Engineer: What is the target, and how does the starting design sit on it?

The target is a response regulatory domain-containing protein from the Bacteroidota/Chlorobiota group: MKMKNILFYSPDLSFCASVLMYFEKKYAVTTTNDFHQIEVFLKNSEFDMLILDSQPNEKIEQLICNIRPIPIIMTYVFTRNILTLESQIRSHVNAILYKPFDFEEMSGKIDILMAN

The starting design is a 67-residue minibinder: MSRSRRRRRLFRNFNEVVEEVVQRAQRRGIPGANETLKRLVRFYRKMVEKGKDSLDVDEALDYVRRL

Modelled complex:
């Protein structure tokens, strides 16, 4: 049975490594710590989900508005100064996980969204 | 020390050395961070199976560099 493919972006290499380790036997995870590689990966491979570890910003909004429709999870720290941008991105993402969270919480969100 | 506690300690050590190993591997010509991280995860699993308490940076780098 073919595993579902997840593209995971984080500028934090330790977080990328932790995601690979936690999900290795459950999902085919590709990680990148380079924001510009996200579209390269999406163009060259089929992914069932995109996970973006980043605060909301203009580059993230432009990315999620311009990619083909796949489930998107964002992870970040909640702050009051991002409320406007958060409001704008919510129509394009399927879930937001506020830090701190554990991998059981992340796994649960992934499982729900992957179940269709 | 329980198996759960040992694995938790090893995992923290892994996170502490990840950037160093990736940076050194890239200077040695190993392709991008994604492949290096996958090899590091494989190395981590081997060390857990051996019952190791910590990761040695040089040993991890040697493993990541091998084909």
């Amino acid at each position: 049975m073919k595993m579902k493919n997840i593209l995971f972006y984080s500028p934090d290499l330790s977080f990328c490594a932790s995601v690979l380790m936690y999900f290795e036997k459950k999902y085919a995870v590709t990680t990148t710590n380079d924001f510009h590689q996200i579209e390269v990966f999406l163009k060259n491979s089929e992914f069932d989900m995109l996970i973006l570890d980043s605060q909301p910003n203009e580059k993230i909004e432009q990315l999620i508005c311009n990619i083909r429709p796949i489930p998107i999870i964002m992870t970040y720290v909640f702050t009051r100064n991002i409320l406007t941008l958060e409001s704008q991105i919510r129509s394009h993402v399927n879930a937001i996980l506020y830090k701190p969270f554990d991998f059981e919480e992340m796994s649960g969100k992934i499982d729900i969204l992957m179940a269709n | 020390m329980s198996r759960s506690r040992r694995r938790r300690r090893l995992f923290r050590n892994f996170n502490e050395v990840v950037e160093e190993v990736v940076q050194r591997a890239q200077r040695r010509g190993i392709p991008g961070a994604n492949e290096t991280l996958k090899r590091l995860v494989r190395f981590y699993r081997k060390m857990v199976e051996k019952g190791k308490d910590s990761l040695d940076v040089d040993e991890a780098l040697d493993y990541v560099r091998r084909l």

Analyst: It has no reliably predicted position on the target. Every structure and binding outcome here comes from a model, and none is a measurement.

Engineer: What happens with Asn34 to Asp, in the binder's second helix?

Analyst: The design is far superior by the score and becomes the template. A definite pose appears, with Asp34 resting against Thr30 and Thr31 on a target strand and hydrogen bonding to both the backbone and side chain of Thr31. A carboxylate is a strong hydrogen bond acceptor, so it plausibly anchors the helix better than the neutral amide.

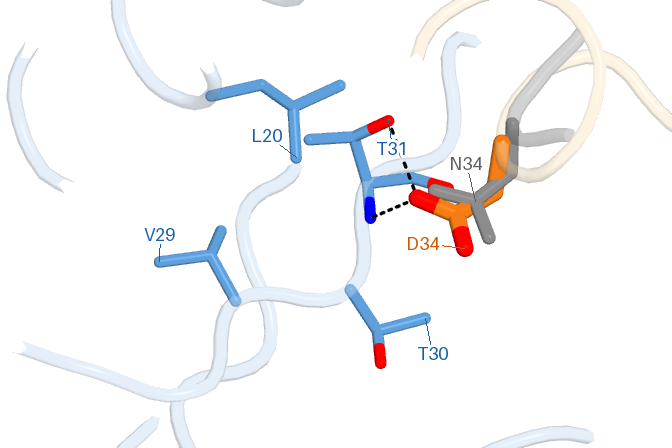
Asn34 to Asp beside target Leu20, Val29, Thr30 and Thr31, with the old side chain gray, the new one orange and target residues blue. Each close-up shows one of several predicted models, with close polar atoms joined by dashes; the text counts only contacts that most of the models share.

Engineer: And Pro31 to Ala in the binder's loop, with Ala33 to Val in the second helix?

Analyst: That is a better predicted binder, and both substitutions carry forward. Position 31 makes no lasting contact either way. Ala33 only grazed target Leu13 and Asn33, whereas the larger valine packs against Asn33. Elsewhere, binder Leu10 replaces Phe11 on target Met21, Asn15 trades a backbone hydrogen bond with target Ser14 for a side-chain one, and Glu19 eases off Leu13. The valine may fill space better, but neither substitution can be credited alone.

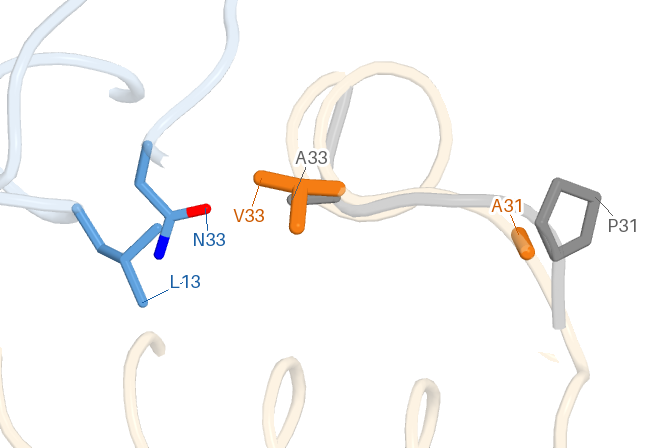
Ala33 to Val and Pro31 to Ala, with target Leu13 and Asn33.

Engineer: What about Gln23 to Glu, in the first helix?

Analyst: It is level by the score, so the template stays. Neither side chain holds a contact with the target, which probably leaves the added charge with little to influence.

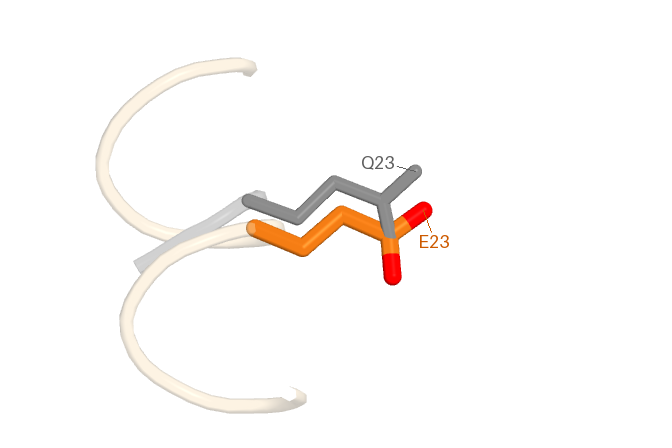
Gln23 to Glu, with no target residue near enough to draw.

Engineer: How does Arg7 to Ser with Phe14 to Pro fare, both in that helix?

Analyst: The design underperforms in silico and is dropped. Position 7 has no steady contact before or after. Phe14 lay against target Ala17 and Met21, but proline holds neither, and binder Leu10 also leaves Met21. Proline lacks the backbone NH that a helix uses for hydrogen bonding, making it the likelier cause, though it is not isolated.

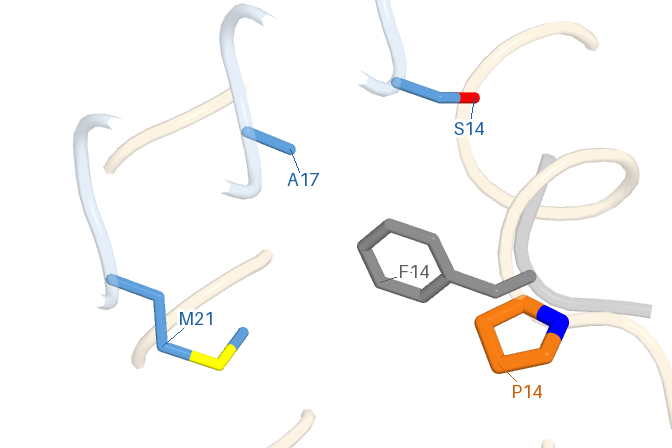
Phe14 to Pro, with target Ser14, Ala17 and Met21.

Engineer: Take Val41 to Arg and Arg45 to Pro, in the second helix.

Analyst: This is a far poorer predicted binder, with no dependable pose. In the template, Val41 packs on target Met21, while Arg45 hydrogen bonds to the Met21 backbone and forms a salt bridge with Glu24. The pair puts a charge at a hydrophobic contact and swaps the salt-bridging residue for a helix breaker. Either could account for the loss.

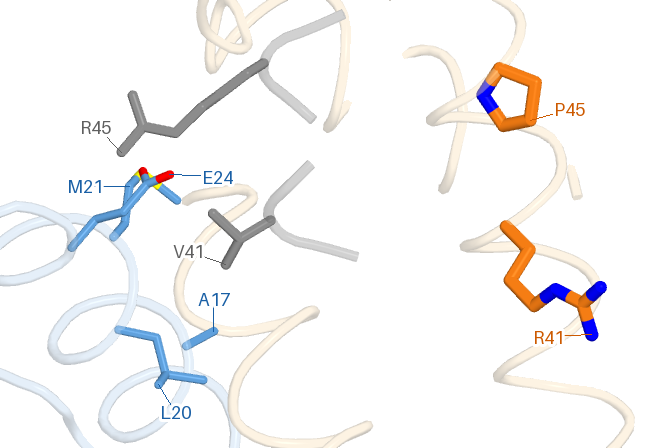
Val41 to Arg and Arg45 to Pro, overlaid on the template's pose, with target Ala17, Leu20, Met21 and Glu24.

Engineer: What does Leu37 to Asn do, in the same helix?

Analyst: It is far inferior by the score, and the model can no longer place the binder with confidence. Leu37 packs against Cys16 and Leu20 on the target's helix. Asparagine has a similar branching pattern but is polar, so this patch seems to need a hydrophobic partner.

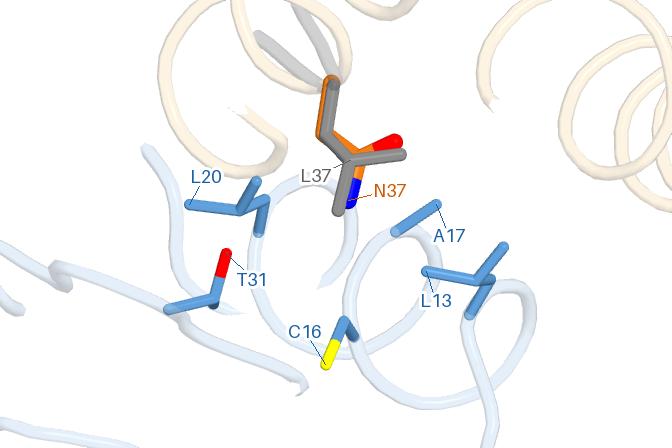
Leu37 to Asn, with target Leu13, Cys16, Ala17, Leu20 and Thr31.

Engineer: And Leu10 to Ile in the first helix, with Val33 to Leu?

Analyst: The design is a poorer predicted binder, so the template is unchanged. Ile10 loses the contact that leucine made with target Met21. Leu33 reaches further than valine, adding target Leu13 and Thr32 to Asn33, and binder Arg45 gains packing on Glu24. The lost Met21 contact or a less comfortable fit at 33 may be responsible, but touching more of the target does not ensure a better result.

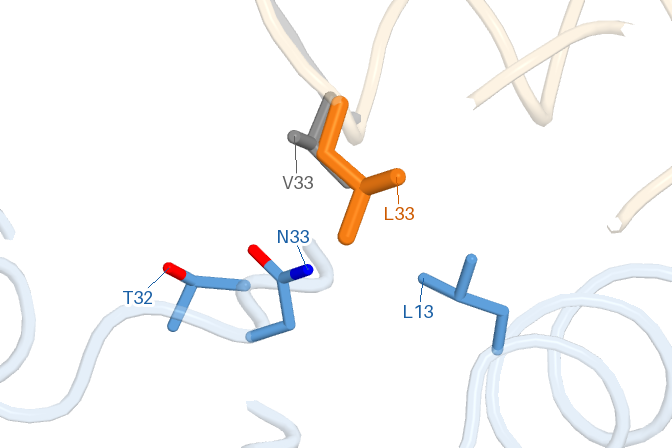
Val33 to Leu, with target Leu13, Thr32 and Asn33.

Engineer: What about Ser2 to Lys, near the binder's N terminus?

Analyst: It performs about equally in silico and is not adopted. Neither serine nor lysine engages the target from this loop, so the extra positive charge appears to have no partner there.

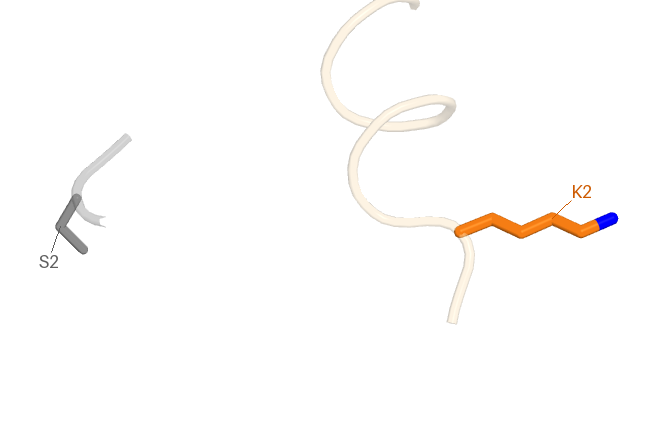
Ser2 to Lys, with the old binder overlaid on the new pose and no target residue near enough to draw.

Engineer: How about Asp34 to Pro with Arg45 to His?

Analyst: The design underperforms heavily in silico and has no trustworthy pose. Proline cannot reproduce aspartate's side-chain hydrogen bonds to target Thr31. Histidine is shorter than arginine and mostly neutral, so it is a weak stand-in opposite target Glu24. Both polar attachments change together, so their shares of the loss are unknown.

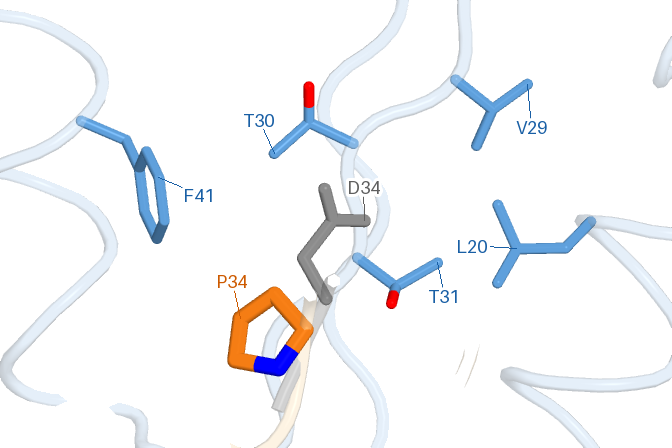
Asp34 to Pro, with target Leu20, Val29, Thr30, Thr31 and Phe41.

Engineer: What does Asn15 to Asp give, in the first helix?

Analyst: Predicted binding is about the same, and the template keeps Asn15. Both residues pack against target Ser14 and hydrogen bond to it. A serine hydroxyl can partner either an amide or a carboxylate, which may explain why a swap that matters so much at 34 is neutral here.

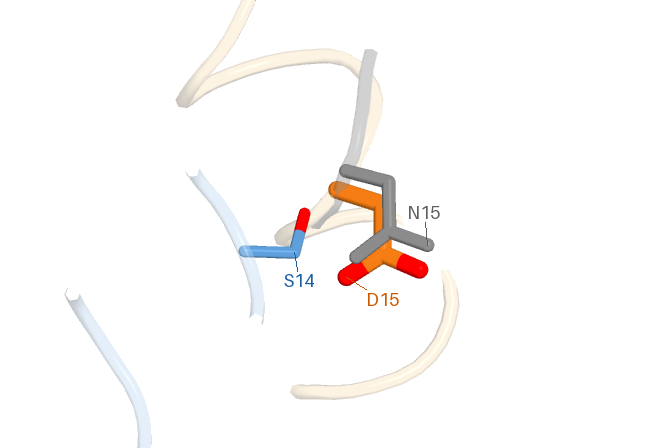
Asn15 to Asp, with target Ser14.

Engineer: And Leu10 to Tyr with Asp34 to Lys?

Analyst: That is far inferior by the score, and no clear pose survives. Tyrosine brings a bulky ring where leucine met target Met21. Lysine replaces the short acceptor at target Thr31 with a long, positive donor. I suspect the lysine, given the earlier gain from aspartate, but tyrosine may contribute.

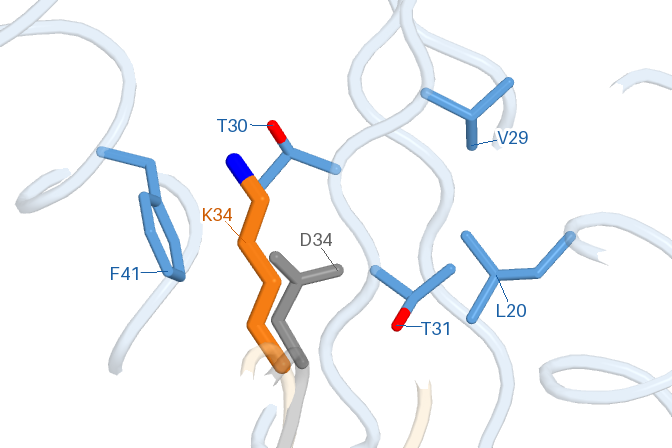
Asp34 to Lys, overlaid on the template's pose, with target Leu20, Val29, Thr30, Thr31 and Phe41.

Engineer: What about Glu19 to Lys in the first helix, with Val41 to Ala?

Analyst: It is a much poorer predicted binder and is set aside. Glu19 skims target Leu13, and Lys19 skims Ser14 instead. Ala41 still packs on Met21, as valine did. These contacts do not explain so large a drop. Alanine may bury less hydrophobic surface, or the charge reversal may be unfavorable.

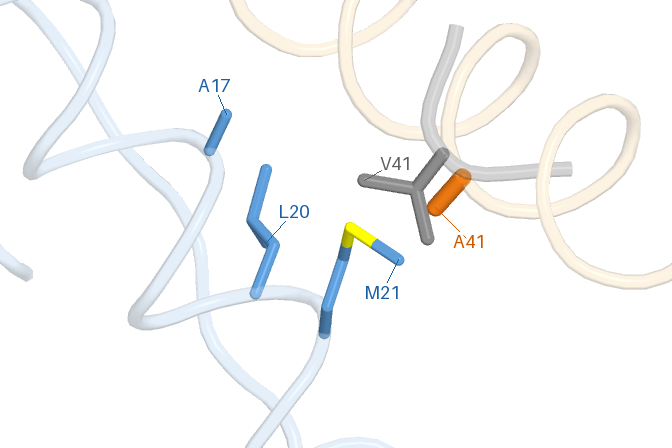
Val41 to Ala, with target Ala17, Leu20 and Met21.

Engineer: Consider Glu19 to Trp with Asp34 to Tyr.

Analyst: The design falls far below the template by the score. Trp19 packs on target Leu13, which glutamate only brushed. Tyr34 still lies against Thr30 and Thr31, but exchanges the Thr31 hydrogen bonds for one to the Val29 backbone. Binder Val33 loses target Asn33, Leu37 loses Cys16, and Phe11 replaces Leu10 on Met21. The big rings seem to shift the binder at the expense of its existing fit.

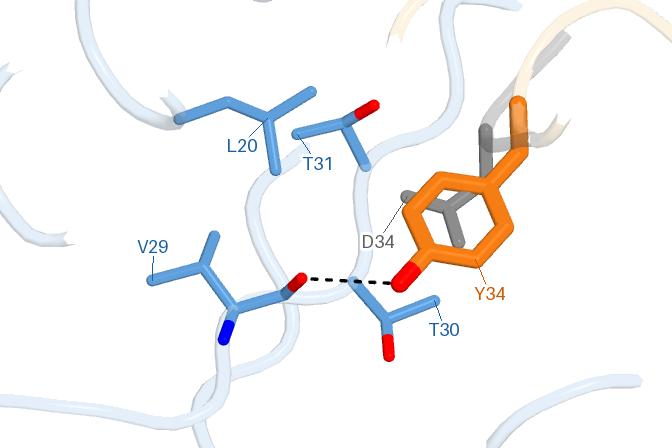
Asp34 to Tyr, with target Leu20, Val29, Thr30 and Thr31.

Engineer: How does Arg7 to Lys compare?

Analyst: It is comparable in silico, so Arg7 stays. The substitution preserves the positive charge, and neither residue keeps a contact with the target, so little change is understandable.

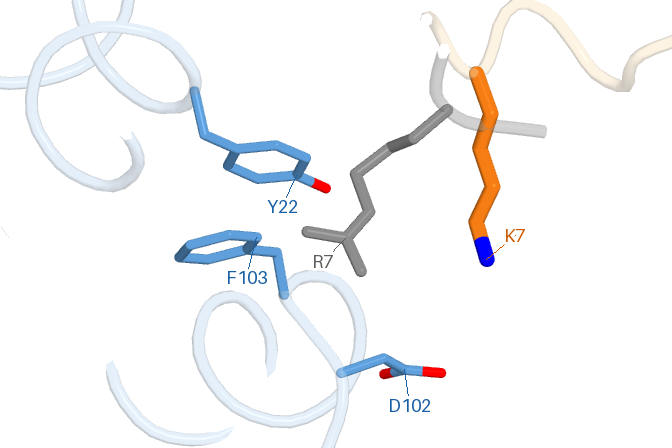
Arg7 to Lys, with target Tyr22, Asp102 and Phe103.

Engineer: And Asp34 to Gly with Arg45 to Gln?

Analyst: This design is a far poorer predicted binder. Gly34 hardly reaches target Thr31 and makes none of aspartate's hydrogen bonds. Gln45 hydrogen bonds to Glu24, but the salt bridge and the bond to the Met21 backbone are gone. Binder Lys38 also loses its hydrogen bond to the target's Val29 backbone, and Val33 leaves Asn33.

Binder Leu37 gains target Ala17, Val41 gains Leu20, and Phe11 takes over from Leu10 on Met21. That extra packing apparently cannot make up for the weakened polar attachments.

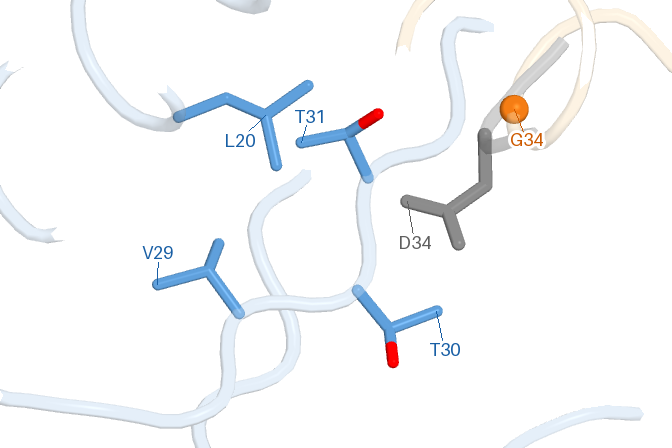
Asp34 to Gly, with target Leu20, Val29, Thr30 and Thr31.

Engineer: What happens with Leu37 to Ile?

Analyst: It underperforms by a wide margin in silico, and Leu37 stays. Isoleucine keeps target Leu20 but touches Ala17 in place of Cys16. It has leucine's size and hydrophobicity, yet branches closer to the backbone. Together with the asparagine result, this suggests that the position needs both leucine's shape and its nonpolar character.

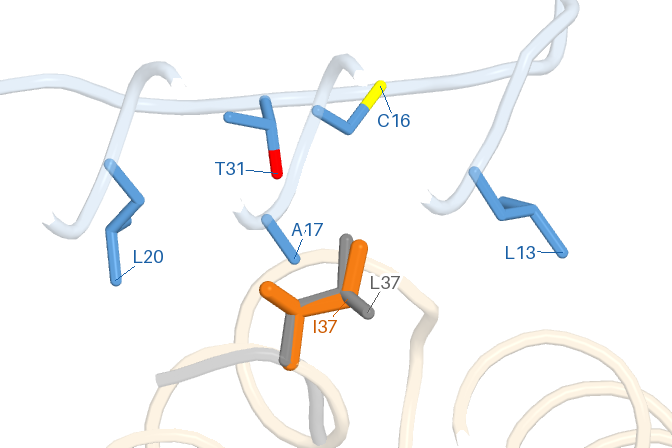
Leu37 to Ile, with target Leu13, Cys16, Ala17, Leu20 and Thr31.

Engineer: What about Arg6 to Ala with Phe14 to Leu, both in the first helix?

Analyst: The design is superior by the score and becomes the template. Position 6 holds no target contact in either form. Leu14 keeps phenylalanine's packing on target Met21 but gives up Ala17. Binder Phe11 replaces Leu10 on Met21, Val18 gains target Ser14, and Asn15's hydrogen bond with Ser14 returns to a backbone one. Unlike proline, leucine suits a helix, and being smaller than phenylalanine it may let this one settle better. Ala6 could also contribute.

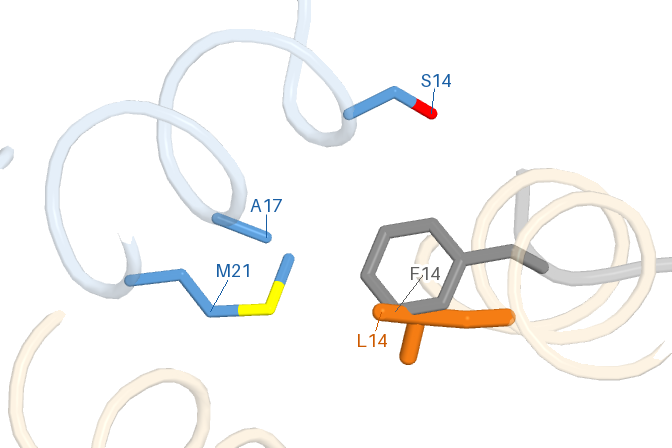
Phe14 to Leu, with target Ser14, Ala17 and Met21.

Engineer: And Asn15 to Val, with Lys52 to Glu in a binder loop?

Analyst: The design is about even by the score, and neither substitution is kept. Val15 packs on target Ser14 without the hydrogen bond, position 52 has no steady contact either way, and binder Val41 gains target Ala17. The hydrogen bond at 15 therefore looks dispensable.

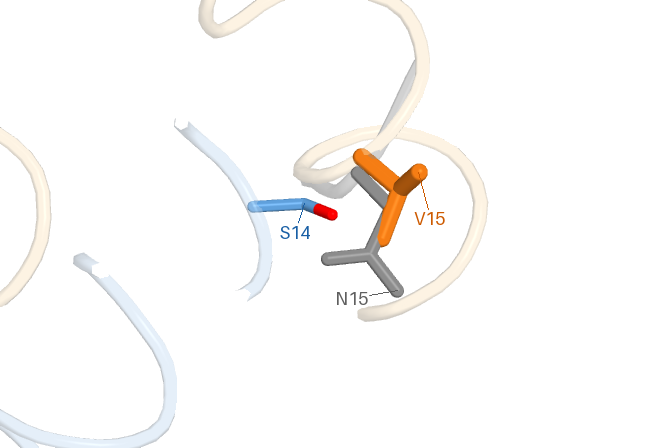
Asn15 to Val, with target Ser14.

Engineer: Which design is best overall?

Analyst: The one combining Arg6 to Ala, Phe14 to Leu, Pro31 to Ala, Ala33 to Val and Asn34 to Asp. It is a far better predicted binder than the start, with a confidently modelled interface.

Its sequence is: MSRSRARRRLFRNLNEVVEEVVQRAQRRGIAGVDETLKRLVRFYRKMVEKGKDSLDVDEALDYVRRL

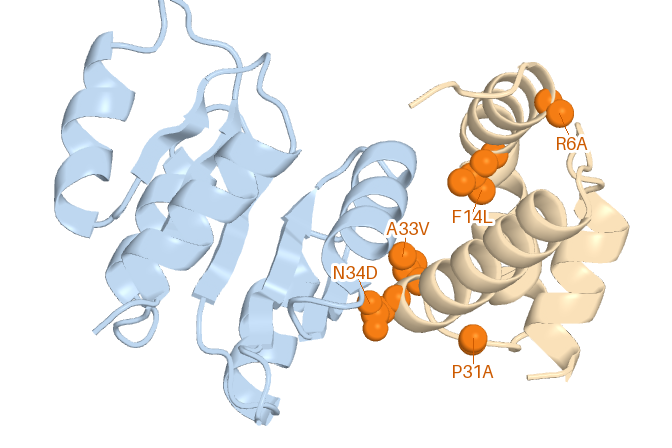
The whole final complex, with the target pale blue, the binder pale orange and side chains that differ from the start as orange spheres.

Engineer: So what does this target want from a binder?

Analyst: The predictions favor two helices offering hydrophobic packing flanked by polar attachments. The clearest preferences are binder Asp34, a short acceptor for target Thr31, and Leu37, fitted against Cys16 and Leu20. Binder Phe11, Leu14, Val41 and Tyr44 gather around target Met21, while Val18, Glu19 and Val22 cover Leu13 and Val33 meets Asn33. Long, positive side chains complete the interface: binder Lys38 packs on Leu20 and bonds to the Val29 backbone, and Arg45 pairs with Glu24. The evidence for positions 41 and 45 comes only from paired substitutions.

The predictions argue against replacing Asp34, against asparagine or even isoleucine at 37, and, less directly, against prolines in the contacting helices or extra bulk that shifts the pose. Binder positions 2, 7, 15, 23 and 52 tolerate certain substitutions with no predicted gain.